Engineer: The target is a phage protein from Enterobacterales: MATNYLQDGGTIDFTNTGKESLKAGAVVMVGDLAGVAHDDILPGMTGVLHTRGVFILPKAAEGVKQGQWLYFGGGTLSGKAEGNQKAGIAWSSAEAADAQVAVRLAE

The starting nanobody, numbered sequentially, is: EVQLVESGGGLVQPGGSLRLSCAASGRTSSIIFMAWYRQAPGKGRELVAGISLSGFKIYADSVKGRFTISRDNAKNTLYLQMNSLRPEDTAVYYCAAQDPRIGPVISIDEGFFDYWGQGTLVTVSS

This is the structural model for those sequences.
Amino acid sequence: MATNYLQDGGTIDFTNTGKESLKAGAVVMVGDLAGVAHDDILPGMTGVLHTRGVFILPKAAEGVKQGQWLYFGGGTLSGKAEGNQKAGIAWSSAEAADAQVAVRLAE
Amino acid sequence: EVQLVESGGGLVQPGGSLRLSCAASGRTSSIIFMAWYRQAPGKGRELVAGISLSGFKIYADSVKGRFTISRDNAKNTLYLQMNSLRPEDTAVYYCAAQDPRIGPVISIDEGFFDYWGQGTLVTVSS
Repeated sequence: MATNYLQDGGTIDFTNTGKESLKAGAVVMVGDLAGVAHDDILPGMTGVLHTRGVFILPKAAEGVKQGQWLYFGGGTLSGKAEGNQKAGIAWSSAEAADAQVAVRLAE
Repeated sequence: EVQLVESGGGLVQPGGSLRLSCAASGRTSSIIFMAWYRQAPGKGRELVAGISLSGFKIYADSVKGRFTISRDNAKNTLYLQMNSLRPEDTAVYYCAAQDPRIGPVISIDEGFFDYWGQGTLVTVSS
């Protein structure tokens, strides 16, 4: 067994240094890493972000195809890389009218 | 708690149709996401389709256009209409549900499903 193993990397602790609460299910960027808040994280508190897995997350009003890179900005995911942060890959296709998309987080 | 009971499996010819049902009983008001999984012999369990309480639907690419998931909240019943069936659809089909005790996080990963049925066998054979 490796002596330098800490954990499997499927979650990360995150301290909310902002002034507003982060809601459970929110996408939170920690540097280049996209995470999904496990529970509400109040200002000044530390919570858990999921960094692995497939989550159903808010999508911009555009169609996406399975396997497409998705970027987070303005509270939603989209195919627009400019001005947004890479978050994961569309696990399945979604139509423009769908408000959500299944996303495999890019860990 | 919640109990899930599947029905509607059976033997069908390629190109045929079946409709699976999953009756949910118990504390069903806490369910926010339900799904159908399937497991073919010698393979891992895979997502077939899922539906959220708000009606958002998701399908595995291999079944999109052929299968339709739906939910009757008044009857607490999940359905899977399977059309244009192929031999590779042969599997035990499981109903599963998420009870997010600590928040509204929805994931299709198996570890997020709290309740599972015992499965119903679908065999597609000529």

Analyst: All structures and outcomes here are computed predictions, untested by experiment.

Engineer: What do the binder mutations F33Y in CDR1 and F112Y in CDR3 do?

Analyst: The pair ranks far lower than the start, which remains the working design. F33 lies against target I56, and F112 against target H50 and F55. Added hydroxyls may be costly to bury there, but the variant has no reliable pose to inspect.

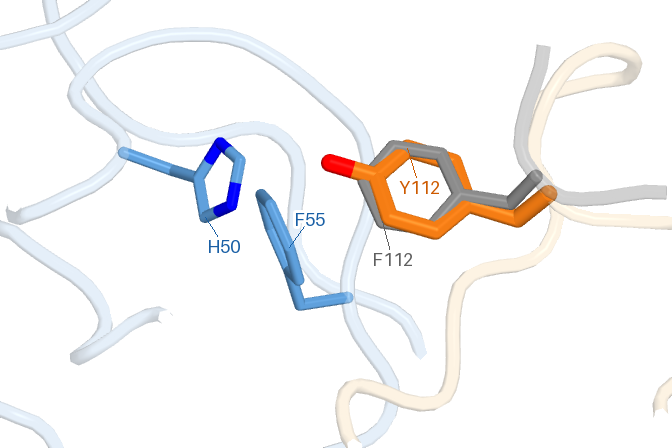
F112Y beside target H50 and F55, with the old side chain gray, the new orange and target residues blue. The close-ups each come from a single predicted structure, whose polar contacts are dashed; the description keeps to bonds found in a majority of the models.

Engineer: How about L53S in CDR2 with G103T in CDR3?

Analyst: This ranks higher and becomes the working design. Neither position steadily touches the target, before or after. Elsewhere, binder P104 gains target D39, binder D61 trades packing for a hydrogen bond with target Q66, and binder I58 loses target A102. The benefit may be indirect, through loop shape.

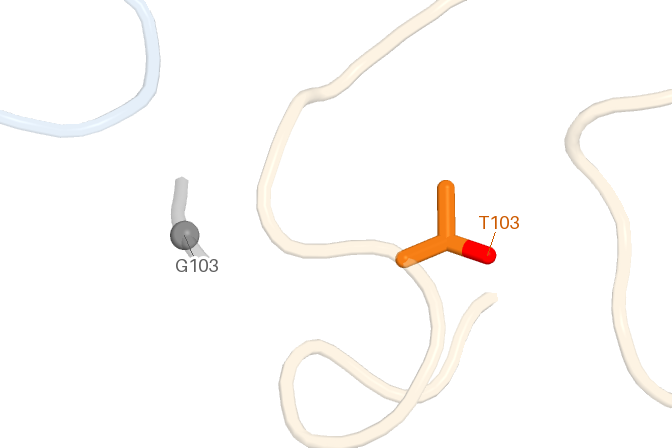
G103T, with no target residue close enough to draw.

Engineer: And F33Y with I108F in CDR3?

Analyst: They are predicted to be very harmful. I108 pairs its backbone with target V54 and nestles against target V54 and W91. A rigid ring may not fit there, though the variant cannot be placed confidently and F33Y could contribute.

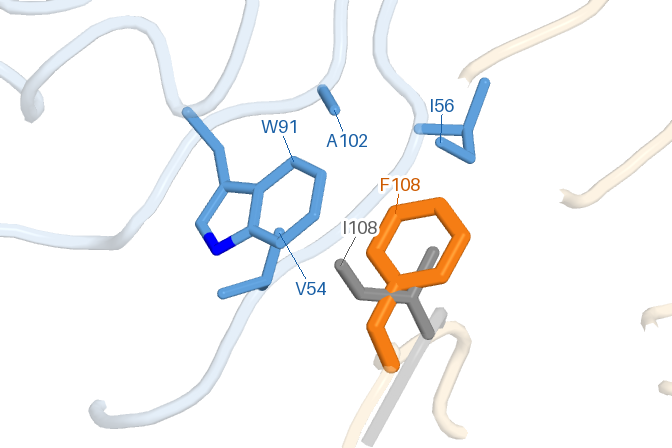
I108F near target V54, I56, W91 and A102.

Engineer: What about T28I, K57T and I102T, one in each CDR?

Analyst: They are predicted to be harmless but no help, so they are not kept. None of the original residues has a steady target contact, and among their replacements only T102 grazes target H38. These positions appear tolerant.

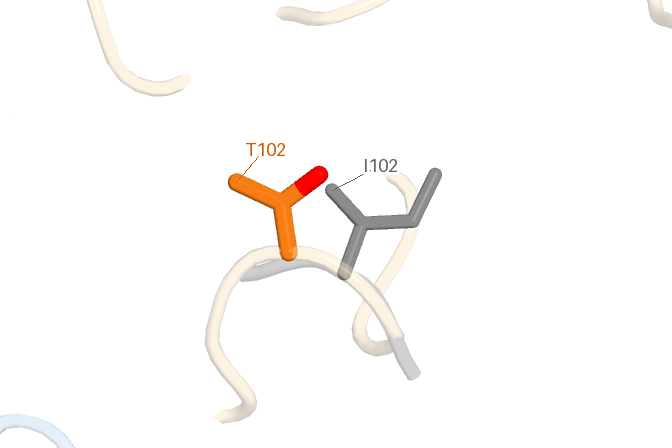
I102T, with no target residue within drawing range.

Engineer: Suppose we combine S53I and S54N in CDR2 with S107I in CDR3?

Analyst: That ranks lower. S107 hydrogen-bonds to the backbone of target V54. Isoleucine cannot, although it packs against target H50 and F55. Binder I106 also loses its backbone bond to target I56, suggesting disturbed strand pairing. Neither new CDR2 residue makes steady contact.

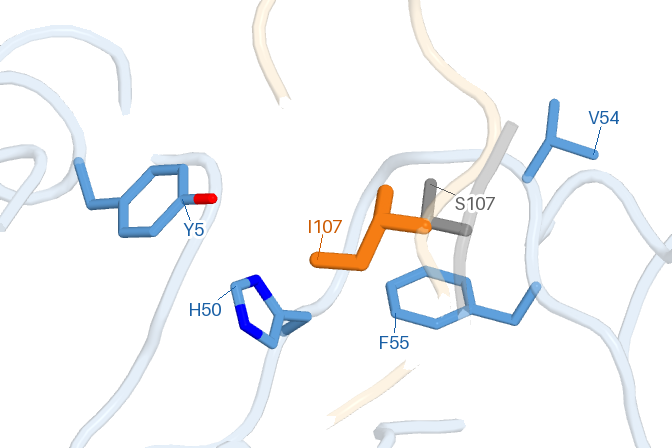
S107I among target Y5, H50, V54 and F55.

Engineer: What happens with F33H plus P104L in CDR3?

Analyst: They are predicted to destabilize the complex greatly, leaving no trustworthy pose. P104 rests on target loop residues A24, H38 and D39, and its ring may brace CDR3. F33 has no steady contact in the working design, but histidine there could still matter.

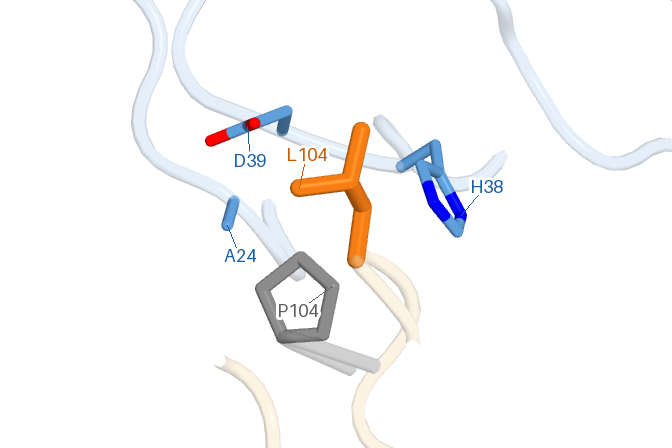
P104L beside target A24, H38 and D39.

Engineer: And S107I, I108V and E110D, all in CDR3?

Analyst: The variant ranks far lower, and its placement is uncertain. It removes the hydroxyl that bonds to target V54 and shortens the side chain reaching target W91. E110 has no steady contact, so the first two mutations are likelier causes.

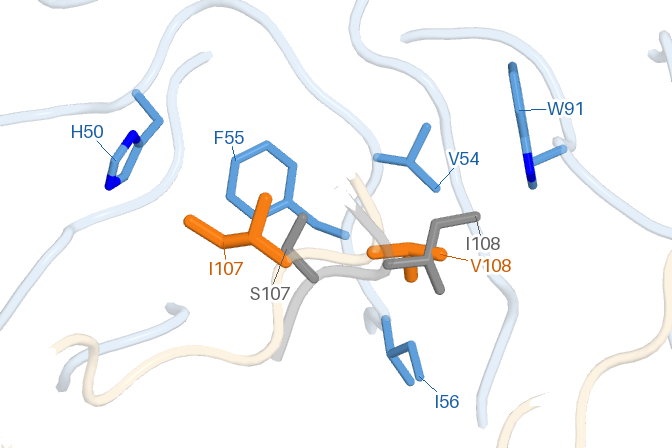
I108V and S107I near target V54, F55 and W91.

Engineer: How do I106V, I108D and F112K fare in that loop?

Analyst: They are predicted to do great harm, and no dependable pose emerges. I106 covers target I56, I108 covers target V54 and W91, and F112 meets target H50 and F55. Charges probably suit this largely hydrophobic surface poorly, since burial strips away their water.

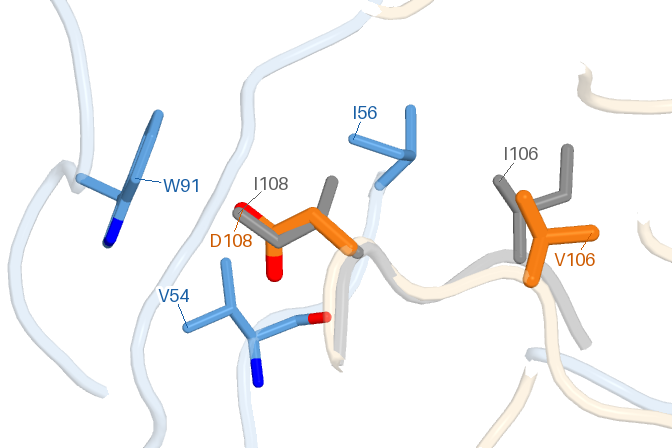
I106V and I108D beside target V54, I56 and W91.

Engineer: What of the consecutive mutations P104R, V105W and I106G?

Analyst: Together they rank far lower, with no clear binding arrangement. V105 sits against target H38 and F55, where tryptophan may be too bulky. Losing proline and adding glycine could also loosen the stretch that pairs with target I56.

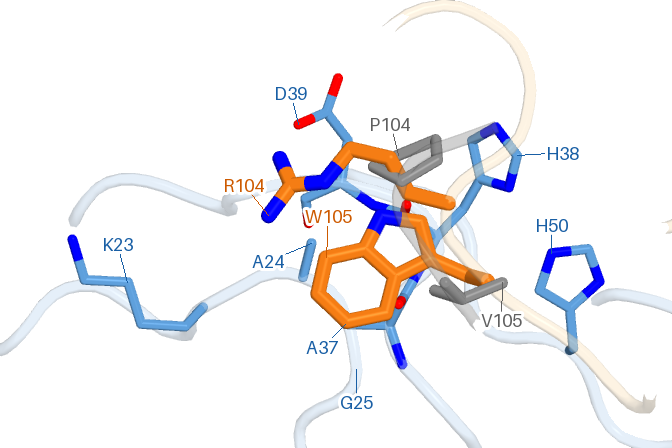
V105W and P104R near target A24, H38, D39 and H50.

Engineer: And F33M with P104Y and D109M in CDR3?

Analyst: Strong destabilization is predicted. Methionine cannot replace the hydrogen bond from D109 to the backbone of target V54, and tyrosine may crowd the target loops around P104. Without a credible pose, these remain inferences.

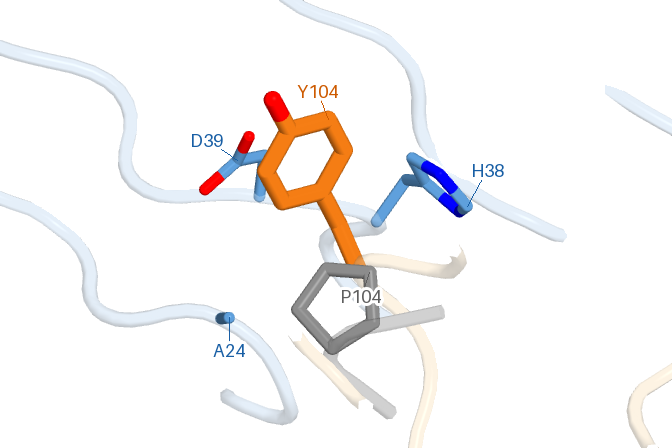
P104Y beside target A24, H38 and D39.

Engineer: What does S52T in CDR2 do alone?

Analyst: It is predicted to be helpful and joins the working design. Serine and threonine both just brush target Q100, while binder D61 returns from hydrogen bonding to packing with target Q66. The contacts do not explain the gain.

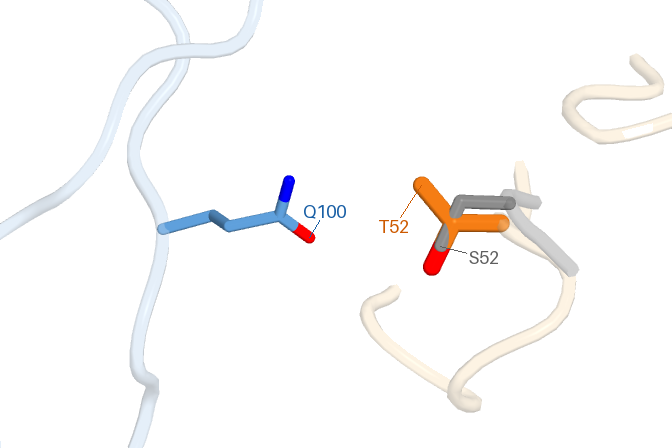
S52T beside target Q100.

Engineer: How about S54D in CDR2 with G111Y in CDR3?

Analyst: This round ranks lower. Binder position 54 skims target Q100 either way, while tyrosine loses glycine's faint contact with target Y5. So little changes that the cause is unclear, though CDR3 may need glycine's backbone freedom.

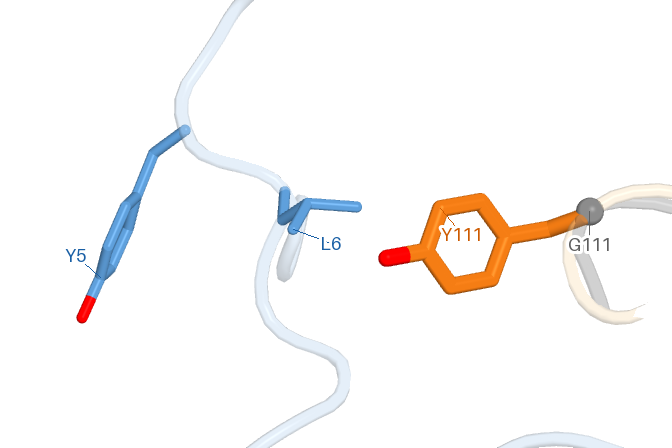
G111Y near target Y5 and L6.

Engineer: And F56T in CDR2, together with I106L and D109T?

Analyst: They are predicted to be very harmful. F56 spans target I56, D98, Q100 and V101, whereas threonine hardly reaches Q100. L106 and T109 preserve their hydrogen bonds, though T109 loses target G53. The missing ring seems the main cost, and new bonds from binder D61 to target S93 do not compensate.

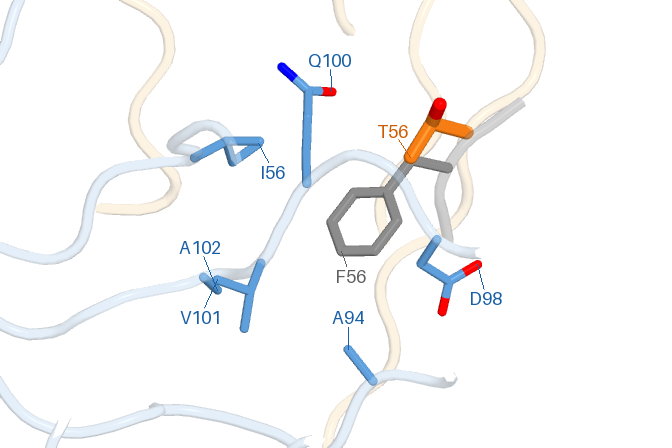
F56T among target I56, D98, Q100 and V101.

Engineer: What about I58V in CDR2 with I108L and F112L?

Analyst: That set ranks far lower. V58 retains only a light touch on target A102, L108 loses target W91, and L112 keeps target H50 but loses target Y5 and F55. Backbone pairing survives, suggesting that side-chain shape matters beyond hydrophobicity.

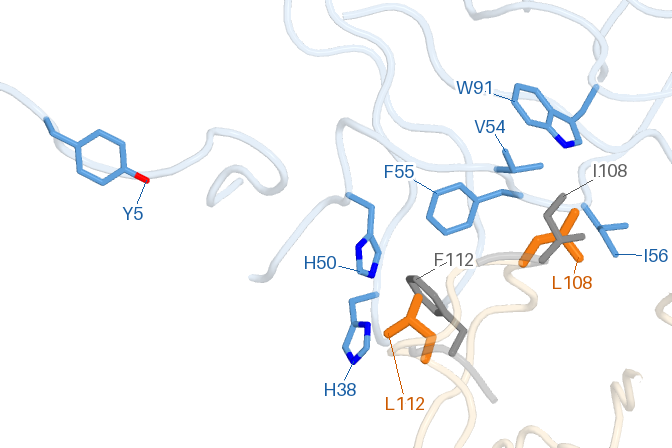
I108L and F112L near target Y5, H50, V54, F55 and W91.

Engineer: Suppose we pair S107W with F112S?

Analyst: The complex is predicted to be greatly destabilized, with no settled pose. Both original residues touch target F55. Tryptophan probably crowds the spot where serine bonds to the target backbone, while F112S removes an aromatic partner for target Y5, H50 and F55.

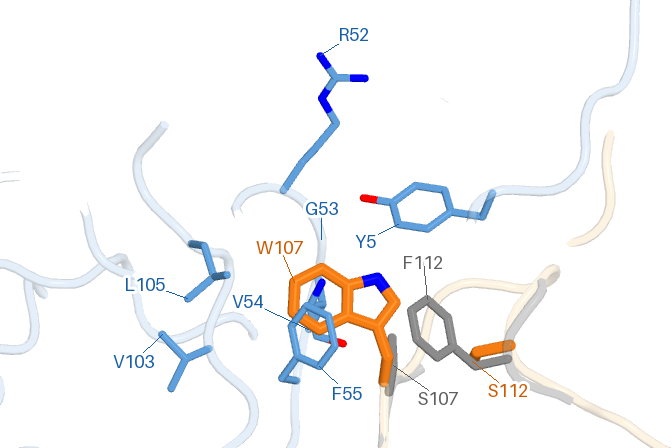
S107W and F112S near target Y5, G53, V54 and F55.

Engineer: And S53I and S54D with F113L in CDR3?

Analyst: They are predicted to stabilize the complex and are carried forward. None of the new residues steadily contacts the target, and packing on target A24 and G53 is lost, so contacts offer no explanation. S53I and S54D each appear earlier in lower-ranking combinations, but that does not isolate F113L as the cause.

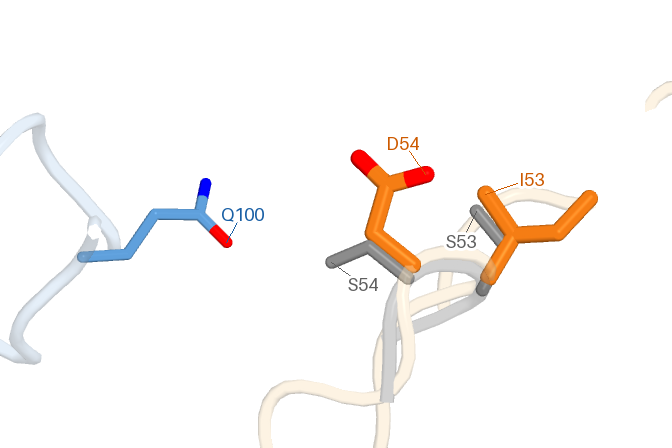
S54D and S53I near target Q100.

Engineer: What comes of Y59G in CDR2 with I108V?

Analyst: The pair ranks far lower. V108 keeps its backbone bond and packing with target V54 but no longer reaches target W91. Binder position 59 only grazes target W91 and S92 in either form. The lost packing may be responsible, though glycine could also loosen CDR2.

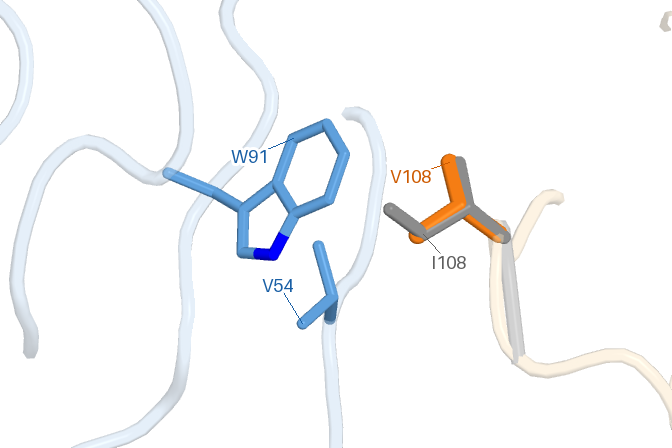
I108V beside target V54 and W91.

Engineer: Which design is best overall?

Analyst: The working design carrying S52T, L53I, S54D, G103T and F113L, which ranks far higher than the start and has a confidently predicted interface: EVQLVESGGGLVQPGGSLRLSCAASGRTSSIIFMAWYRQAPGKGRELVAGITIDGFKIYADSVKGRFTISRDNAKNTLYLQMNSLRPEDTAVYYCAAQDPRITPVISIDEGFLDYWGQGTLVTVSS

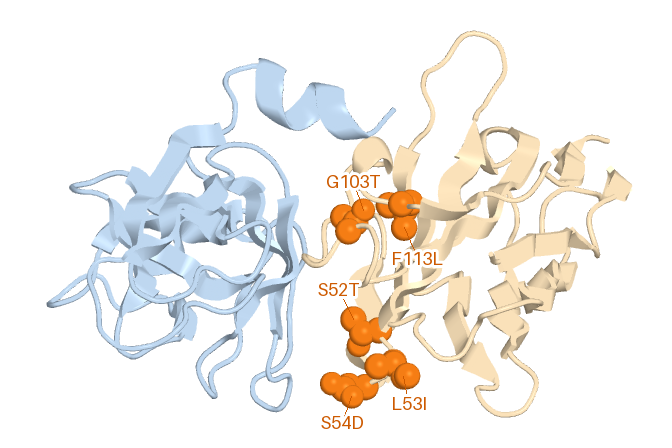
The final complex, with the target pale blue, the binder pale orange and side chains differing from the start as orange spheres.

Engineer: What does this target want from a binder?

Analyst: The predictions favor a CDR3 that pairs with the target strand from V54 to I56. Binder I106 and I108 supply backbone hydrogen bonds, while small, polar S107 and D109 bond to the backbone of target V54.

Around that pairing, they favor well-fitted hydrophobic side chains: isoleucine at binder 108 to reach target W91, alongside framework L47; phenylalanine at binder 56 for target I56 and the patch around Q100; and phenylalanine at binder 112 for target H50 and F55. Binder P104 and V105 cover target H38, while binder F33 and I58 meet target I56 and A102, respectively.

They disfavor adding charge or bulk to this core, trimming its side chains, or replacing its hydrogen-bonding groups with hydrophobic ones, although those lessons come from combined mutations. The predicted gains come from positions with little or no direct contact, with the core residues left in place.